# Nanobody variants against bacterial ribosomal protein uS15

Target, the bacterial small ribosomal subunit protein uS15: MPITKEEKQNYVEQFGKDANDSGAPEVQVAILTHRIRELTNHVKDHKKDHHTRRGLVQLVSKRKKMLKYIMRTNAESYVNLVKELSIRG

Starting nanobody (VHH): EVQLVESGGGLVQAGGSLRLFCAASGFTIELLRMAWLRQAPGKRREWVATILFSGDAYYADSVKDRFTISRDNAKNTVSLQMNSLKPEDTAIYFCAHQLRKYGGYAPPNFKYWGQGTQVTVSS

Here is the predicted structure of the unmutated complex.
């Protein structure tokens, strides 16, 4: 299931500074986390879908880069975000 | 259709227990902060409890140690276990999505208001 416009707006309003903070790196991490979890569940049921597995690897890499940026620019935000989203590593 | 539906309210004696349920449809609650609020007769809606995706939970002082908020992301539901109920807990209870913490716990910081479920605690 692709992430909906409503779901994206929920993440903007929860993780951004206000309802218009759609570009915030914390919001981008939340959106990536939603997509990663969705694709992870998909590949559990379709283990031979190598196209989706490759896309999943790319999303995880993109989230890691974004988290590294947040850690460098605002370490408190990084700690709170990884705790709230239960992100490991 | 996006909505939250509360259930489980009723009449209970002081000292008793109730469990409220909230079912979400039209969106996933999985990564969202979800909350319970209540409105007593003649009063404003007040925040009761919040639960994060991680399972971390926060409570208003008036209900701390008596109420437990929980979530079931697979069922897309939130619940509120209410123990040691007092007449002061009498209210309509609402489930909501909490928008941003820095804006406090006033009602404008919440959305997806359901119809609420009535809890009445008699002496």
């Amino acid at each position: 299931m692709p992430i909906t416009k409503e779901e994206k707006q929920n993440y903007v309003e929860q993780f951004g500074k206000d309802a218009n903070d759609s570009g915030a790196p914390e919001v981008q991490v939340a959106i990536l986390t939603h997509r990663i979890r969705e694709l992870t569940n998909h590949v559990k049921d379709h283990k031979k879908d190598h196209h989706t597995r490759r896309g999943l690897v790319q999303l995880v890499s993109k989230r890691k880069k974004m988290l590294k940026y947040i850690m460098r620019t605002n370490a408190e935000s990084y700690v709170n975000l990884v705790k709230e989203l239960s992100i490991r590593g | 259709e996006v909505q939250l539906v509360e259930s489980g309210g009723g009449l209970v004696q002081a000292g008793g227990s109730l469990r409220l349920f909230c079912a979400a449809s039209g969106f996933t609650i999985e990564l969202l902060r979800m909350a319970w609020l209540r409105q007593a007769p003649g009063k404003r809606r007040e925040w009761v409890a919040t639960i994060l995706f991680s399972g971390d939970a926060y409570y208003a002082d008036s209900v701390k140690d008596r109420f437990t908020i929980s979530r079931d992301n697979a069922k897309n539901t939130v619940s509120l276990q209410m123990n040691s109920l007092k007449p002061e807990d009498t209210a309509i209870y609402f489930c909501a999505h909490q928008l941003r913490k820095y804006g406090g716990y006033a009602p404008p910081n919440f959305k997806y208001w359901g119809q609420g479920t009535q809890v009445t605690v008699s002496s």

The site was mostly helical and drew on three stretches of the target: Glu6 to Lys17, Ala30 to Arg37, and Lys83 to Ser86. The nanobody's CDR1 reached all three. CDR2 lay against the last stretch and target Arg37, while CDR3 ran along the first. Numbering is sequential along each chain and follows no antibody scheme.

Every structure and every judgment of binding here came from computation, with no experimental measurement behind it. Each candidate was built from, and compared with, the best design up to that point, called the template.

## The CDR3 and CDR2 flanks

The first candidate, Y102N+K111D in CDR3, came out far behind the starting design in the prediction. Binder Tyr102 had made no lasting contact, but Lys111 had hydrogen-bonded to target Asn10 and formed a salt bridge with target Glu13. The variant could not be placed reliably on the target. An aspartate facing that glutamate would turn attraction into repulsion, a plausible cause, although the two replacements were not tested separately.

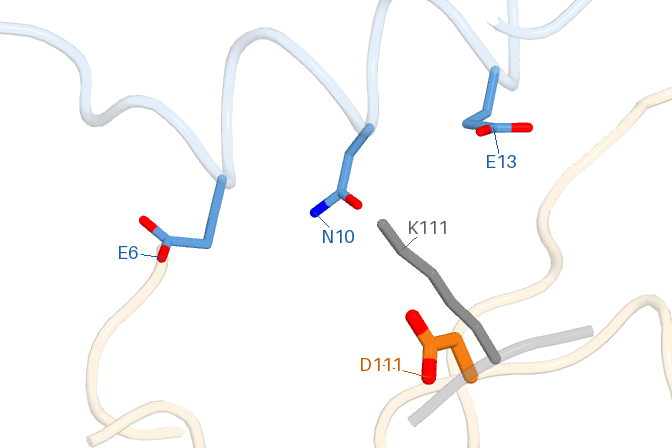
K111D beside target Glu6, Asn10 and Glu13, with the old side chain in gray, the new one in orange and target residues in blue. Only one of the repeated predictions is pictured each time, with dashes for its possible hydrogen bonds; the text follows the consensus of the predictions, so the two can differ.

S54N+R100N, in CDR2 and CDR3, was expected to enhance affinity and became the template. Binder Ser54 and Arg100 had only grazed the surface. Asn54 now hydrogen-bonded to the backbone of target Lys83 and rested against target Glu84. Asn100 made a main-chain hydrogen bond with target Glu13, bonded further to the target backbone at Glu13 and Lys17, and packed against target Gln14. A short amide suits exposed peptide groups, which may explain the gain, but neither asparagine could be credited alone.

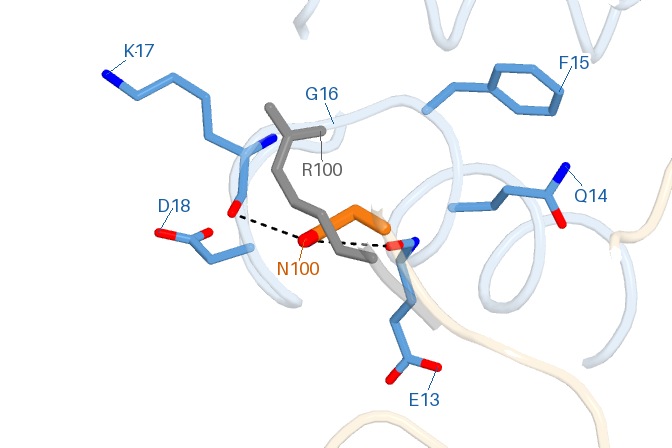
R100N and the target stretch from Glu13 to Asp18.

## CDR1 and the target helices

With L31S in CDR1, predicted affinity fell sharply. Binder Leu31 had nestled among target Tyr11, Thr33, His34 and Leu85, touching all three stretches of the site. Serine kept the backbone hydrogen bond to target Gln14 but packed only against Tyr11. Binder Val2 also left target Glu6, Thr28 lost its backbone bond to target Glu7, and Glu30 lost its salt bridge to target Arg37. New contacts from binder Arg33 and Phe53 did not compensate. A small polar side chain probably left a largely hydrophobic hollow unfilled.

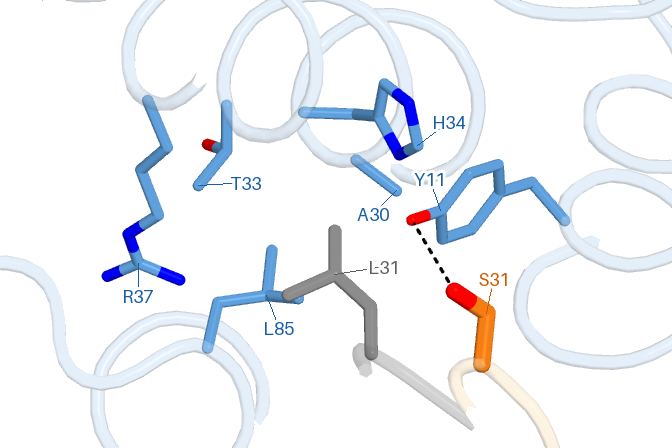
L31S among target Tyr11, Thr33, His34 and Leu85.

F27H, earlier in the same loop, came out far behind in the prediction. Binder Phe27 had merely brushed target Glu7 and Asn10, whereas histidine packed against target Glu7 and Tyr11 and hydrogen-bonded to Asn10. Elsewhere, however, packing was lost between binder Leu31 and target Leu85, binder Leu32 and target Asn10, and binder His97 and target Gln14. The phenylalanine may have supported the shape of CDR1, a role worth more than the added direct contacts.

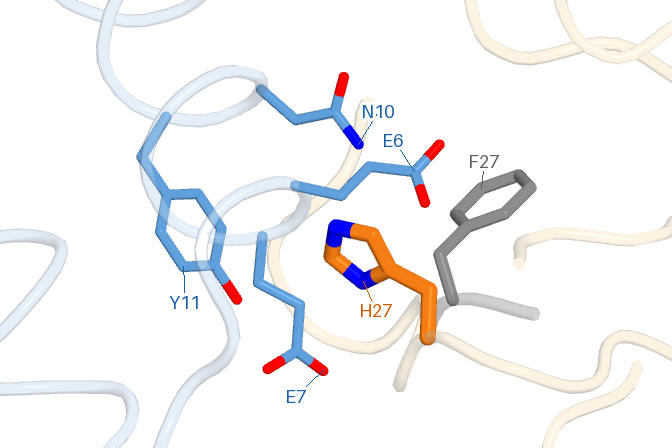
F27H near target Glu6, Glu7, Asn10 and Tyr11.

The candidate E30G+K111T was expected to reduce affinity greatly. It removed the salt bridges from binder Glu30 in CDR1 to target Arg37 and from binder Lys111 in CDR3 to target Glu13, and no dependable binding mode emerged. Lost charge pairing was a likely cause, and glycine may also have loosened CDR1, but each replacement's share remained unknown.

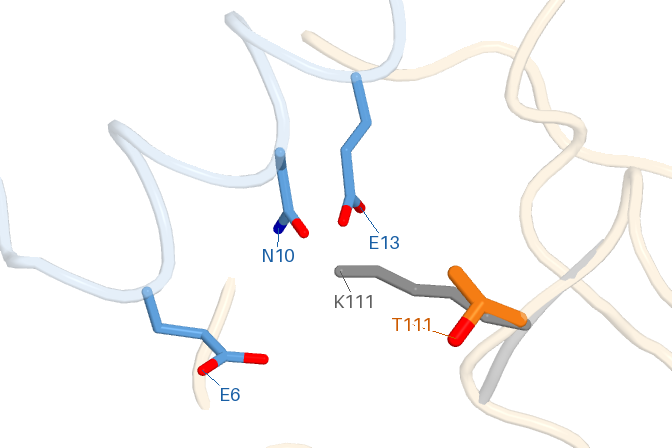
K111T laid onto the earlier design's pose, with target Glu6, Asn10 and Glu13.

## Around target Gln14 and Glu84

R33K+L52F, in CDR1 and CDR2, came out behind in the prediction. Like the arginine, binder Lys33 packed against target Gln14 and bonded to it through the backbone, but it made no salt bridge with target Glu84. Phe52 leaned on that glutamate as leucine had. Binder His97 gained packing against target Asn10, while Asn100 lost its bond to the backbone of target Lys17. Lysine's shorter reach seemed the likelier culprit, though the pairing left that unproven.

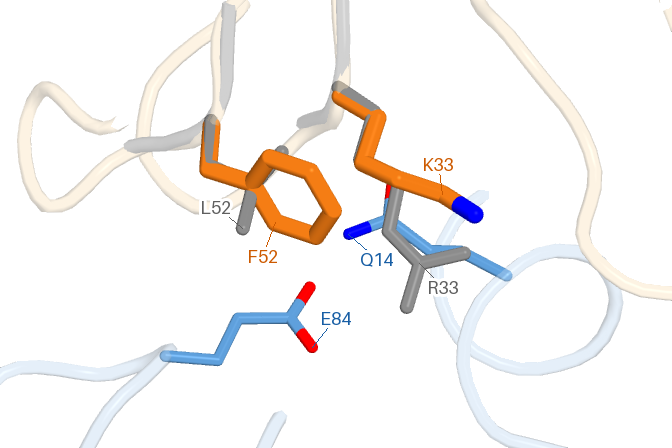
R33K+L52F with target Gln14 and Glu84.

L99F in CDR3 left predicted affinity about unchanged and was not carried forward. In the template, binder Leu99 only skimmed target Glu13 and Gln14. Phenylalanine packed against the former and made a main-chain hydrogen bond with the latter. Its neighbor Asn100, however, gave up its main-chain bond with target Glu13, its packing against Gln14 and its bond to the Lys17 backbone. The loop appeared to trade one hold for another.

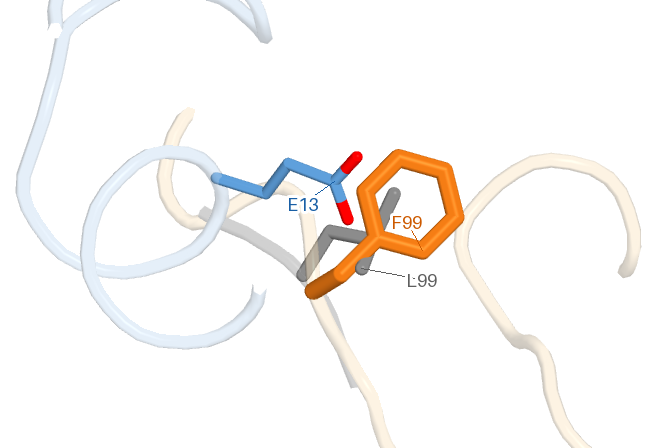
L99F next to target Glu13.

F53S+N100R finished roughly level in the prediction, so the template stayed. Binder Phe53 in CDR2 had lain against target Arg37 and Leu85, and serine touched target Glu84 instead. Arg100 lost the asparagine's hydrogen bonds and hardly reached the target. New hydrogen bonds, from binder Thr28 to target Glu7 and between the backbones of binder Asn54 and target Glu84, may have offset these losses. At least in this combination, Phe53 and Asn100 were dispensable.

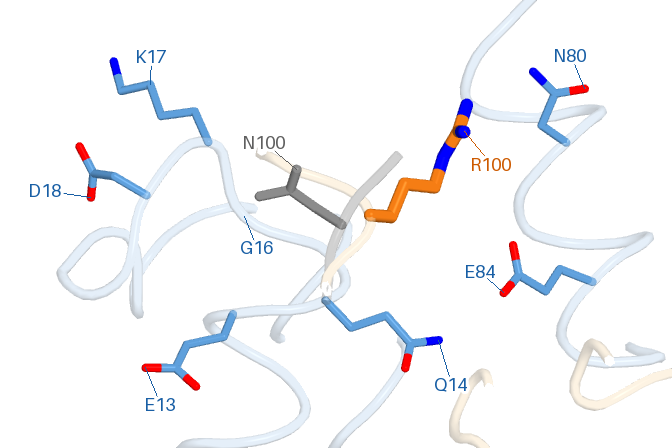
N100R with target Glu13, Gln14, Lys17 and Glu84 among the residues drawn.

A large loss of affinity was expected for L32Y+N100S. Binder Leu32 in CDR1 had fitted against target Asn10 and Tyr11, and Asn100 had held the target backbone. The variant settled into no convincing complex. Since the previous candidate had managed without Asn100, suspicion fell on the bulkier tyrosine crowding the helix, but a contribution from the serine could not be excluded.

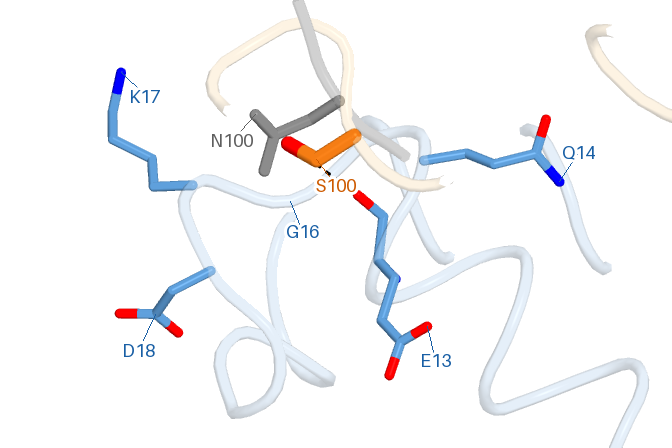
N100S beside target Glu13, Gln14, Gly16, Lys17 and Asp18.

## The CDR1 and CDR2 face

T28F in CDR1 came out far behind in the prediction. Binder Thr28 had sat against target Glu7 and hydrogen-bonded to it through the backbone. With phenylalanine, the nanobody's placement became uncertain, perhaps because a large nonpolar ring did not fit so close to the charged helix surface.

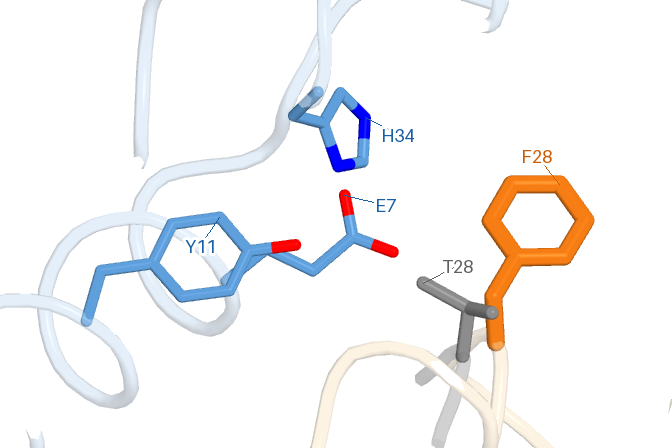
T28F laid onto the earlier design's pose, with target Glu7, Tyr11 and His34.

At the same position, T28R was expected to reduce affinity severely. Arginine formed salt bridges with target Glu7 and Glu38, and binder Phe27 and Arg33 picked up contacts. Yet the backbone bond to target Glu7 disappeared, as did binder Val2's contact with target Glu6, Glu30's salt bridge with target Arg37 and Leu31's packing against target Tyr11. Both replacements of Thr28 suggested that a large side chain here unseated CDR1, even when it found charged partners.

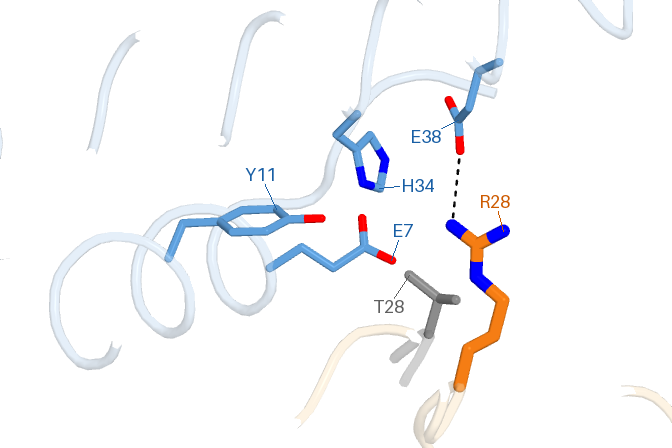
T28R with target Glu7, Tyr11, His34 and Glu38.

In CDR2, L52N fell far behind in the prediction. Binder Leu52 had rested against target Glu84, and the asparagine variant gave no trustworthy arrangement to inspect. Glutamate has a nonpolar stem beneath its charged tip, and a small amide may have offered too little surface to cover it.

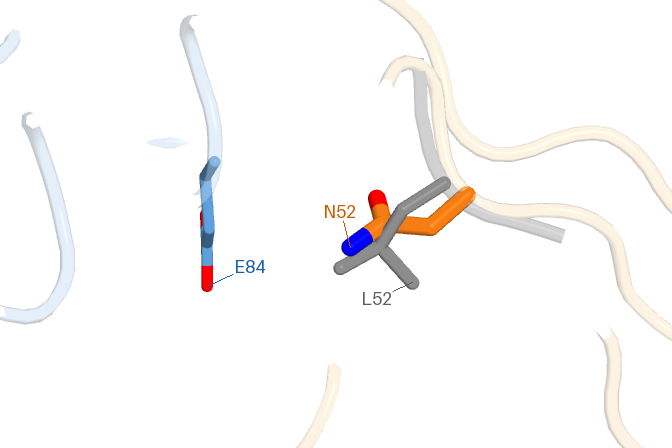
L52N beside target Glu84.

The CDR1 charge reversal E30R was expected to cut affinity steeply. Binder Glu30 had packed against target Arg37 and formed a salt bridge with it. Arginine made both kinds of contact with target Glu38 instead. The new pairing was apparently no substitute, possibly because it also brought a positive charge close to target Arg37.

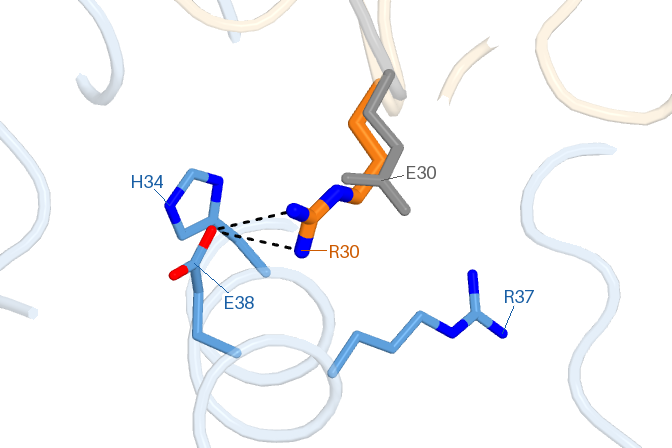
E30R near target His34, Arg37 and Glu38.

R33S, also in CDR1, came out far behind in the prediction. Binder Arg33 had spanned target Gln14 and Glu84, linking two stretches of the site, and with serine no well-defined complex formed. Together with the earlier lysine candidate, this suggested that the position needed both length and a positive charge able to reach the glutamate.

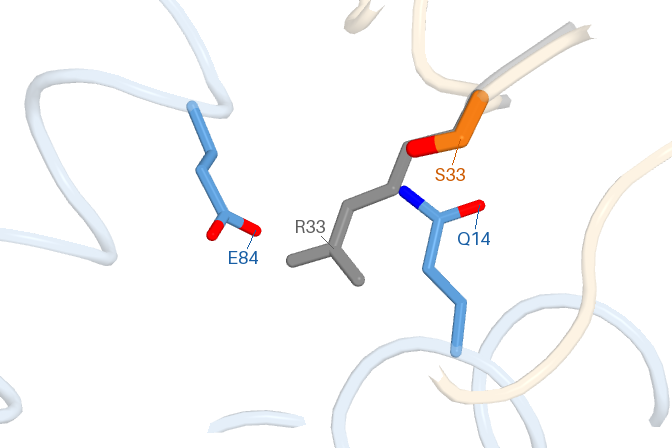
R33S with target Gln14 and Glu84.

For L31K+F53W, the prediction was a much lower affinity. Binder Leu31 had filled the hollow beside target Tyr11 and Leu85, with Phe53 nearby against target Arg37 and Leu85. The variant's position was too uncertain to assign contacts. Burying a lysine would be costly, consistent with the serine result at binder position 31, though the larger tryptophan may also have interfered.

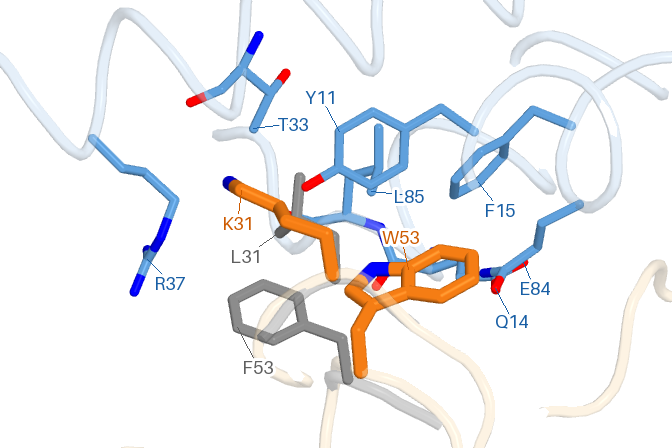
L31K+F53W laid onto the earlier design's pose, with target residues including Tyr11, Thr33, Arg37 and Leu85.

## Beside target Glu84 and Lys17

L52Y in CDR2 came out ahead in the prediction and joined Asn54 and Asn100 in the template. Tyrosine packed against target Glu84 just as leucine had, so the contacts did not explain the gain. A broad ring with a polar tip might cover a glutamate better, which would fit the poor showing of asparagine. Phenylalanine had appeared only alongside R33K, so the roles of ring and hydroxyl could not be separated.

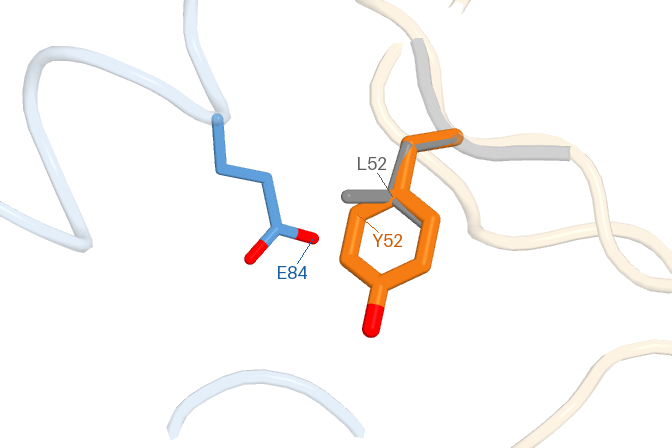
L52Y next to target Glu84.

Y102P in CDR3 was expected to enhance affinity and was kept. In this template, binder Tyr102 lay against target Lys17. Proline made no persistent contact, and a backbone hydrogen bond from binder Glu30 to target Tyr11 also vanished. The contacts therefore offered no explanation, though proline may have stiffened CDR3 in a suitable shape.

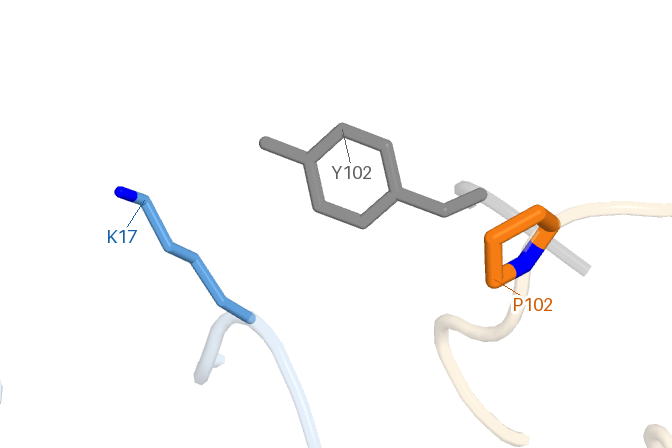
Y102P near target Lys17.

## The whole interface

The best design of the series carried L52Y+S54N+R100N+Y102P. It came out far ahead of the start in the prediction, with a confidently modelled interface.

Final nanobody: EVQLVESGGGLVQAGGSLRLFCAASGFTIELLRMAWLRQAPGKRREWVATIYFNGDAYYADSVKDRFTISRDNAKNTVSLQMNSLKPEDTAIYFCAHQLNKPGGYAPPNFKYWGQGTQVTVSS

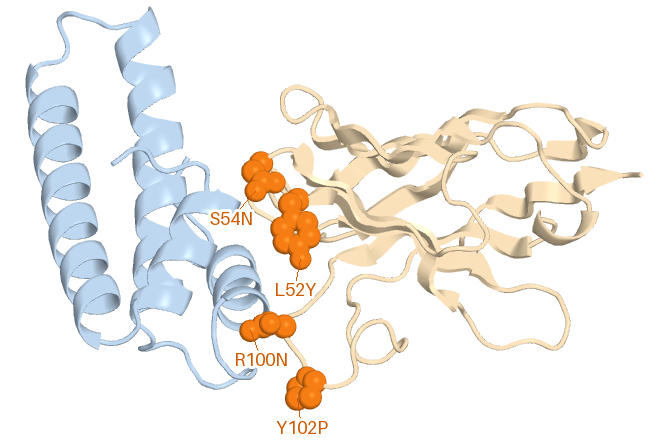
The final complex, with the target in pale blue, the binder in pale orange and the side chains changed by L52Y+S54N+R100N+Y102P as orange spheres.

The predictions favored a binder built around CDR1. That meant hydrophobic Leu31 among target Tyr11, Thr33, His34 and Leu85, acidic Glu30 opposite target Arg37, and long, basic Arg33 across target Gln14 and Glu84. Compact Thr28 and nonpolar, aromatic Phe27 were preferred beside target Glu7, and probably Leu32 against target Asn10 and Tyr11.

Around that core, they favored tyrosine at binder position 52, proline at 102 and, as a pair, asparagines at 54 and 100 that bonded to the target backbone. Binder Lys111 opposite target Glu13 appeared worth keeping, although it was only ever replaced alongside another residue. Binder position 99 tolerated phenylalanine, and positions 53 and 100 tolerated one joint change.

The predictions argued against bulk at binder position 28, polar side chains at 31, a small polar one at 52, and removing or reversing the charges that paired with the target. Added hydrogen bonds or salt bridges brought no predicted benefit when they came at the cost of CDR1's existing fit.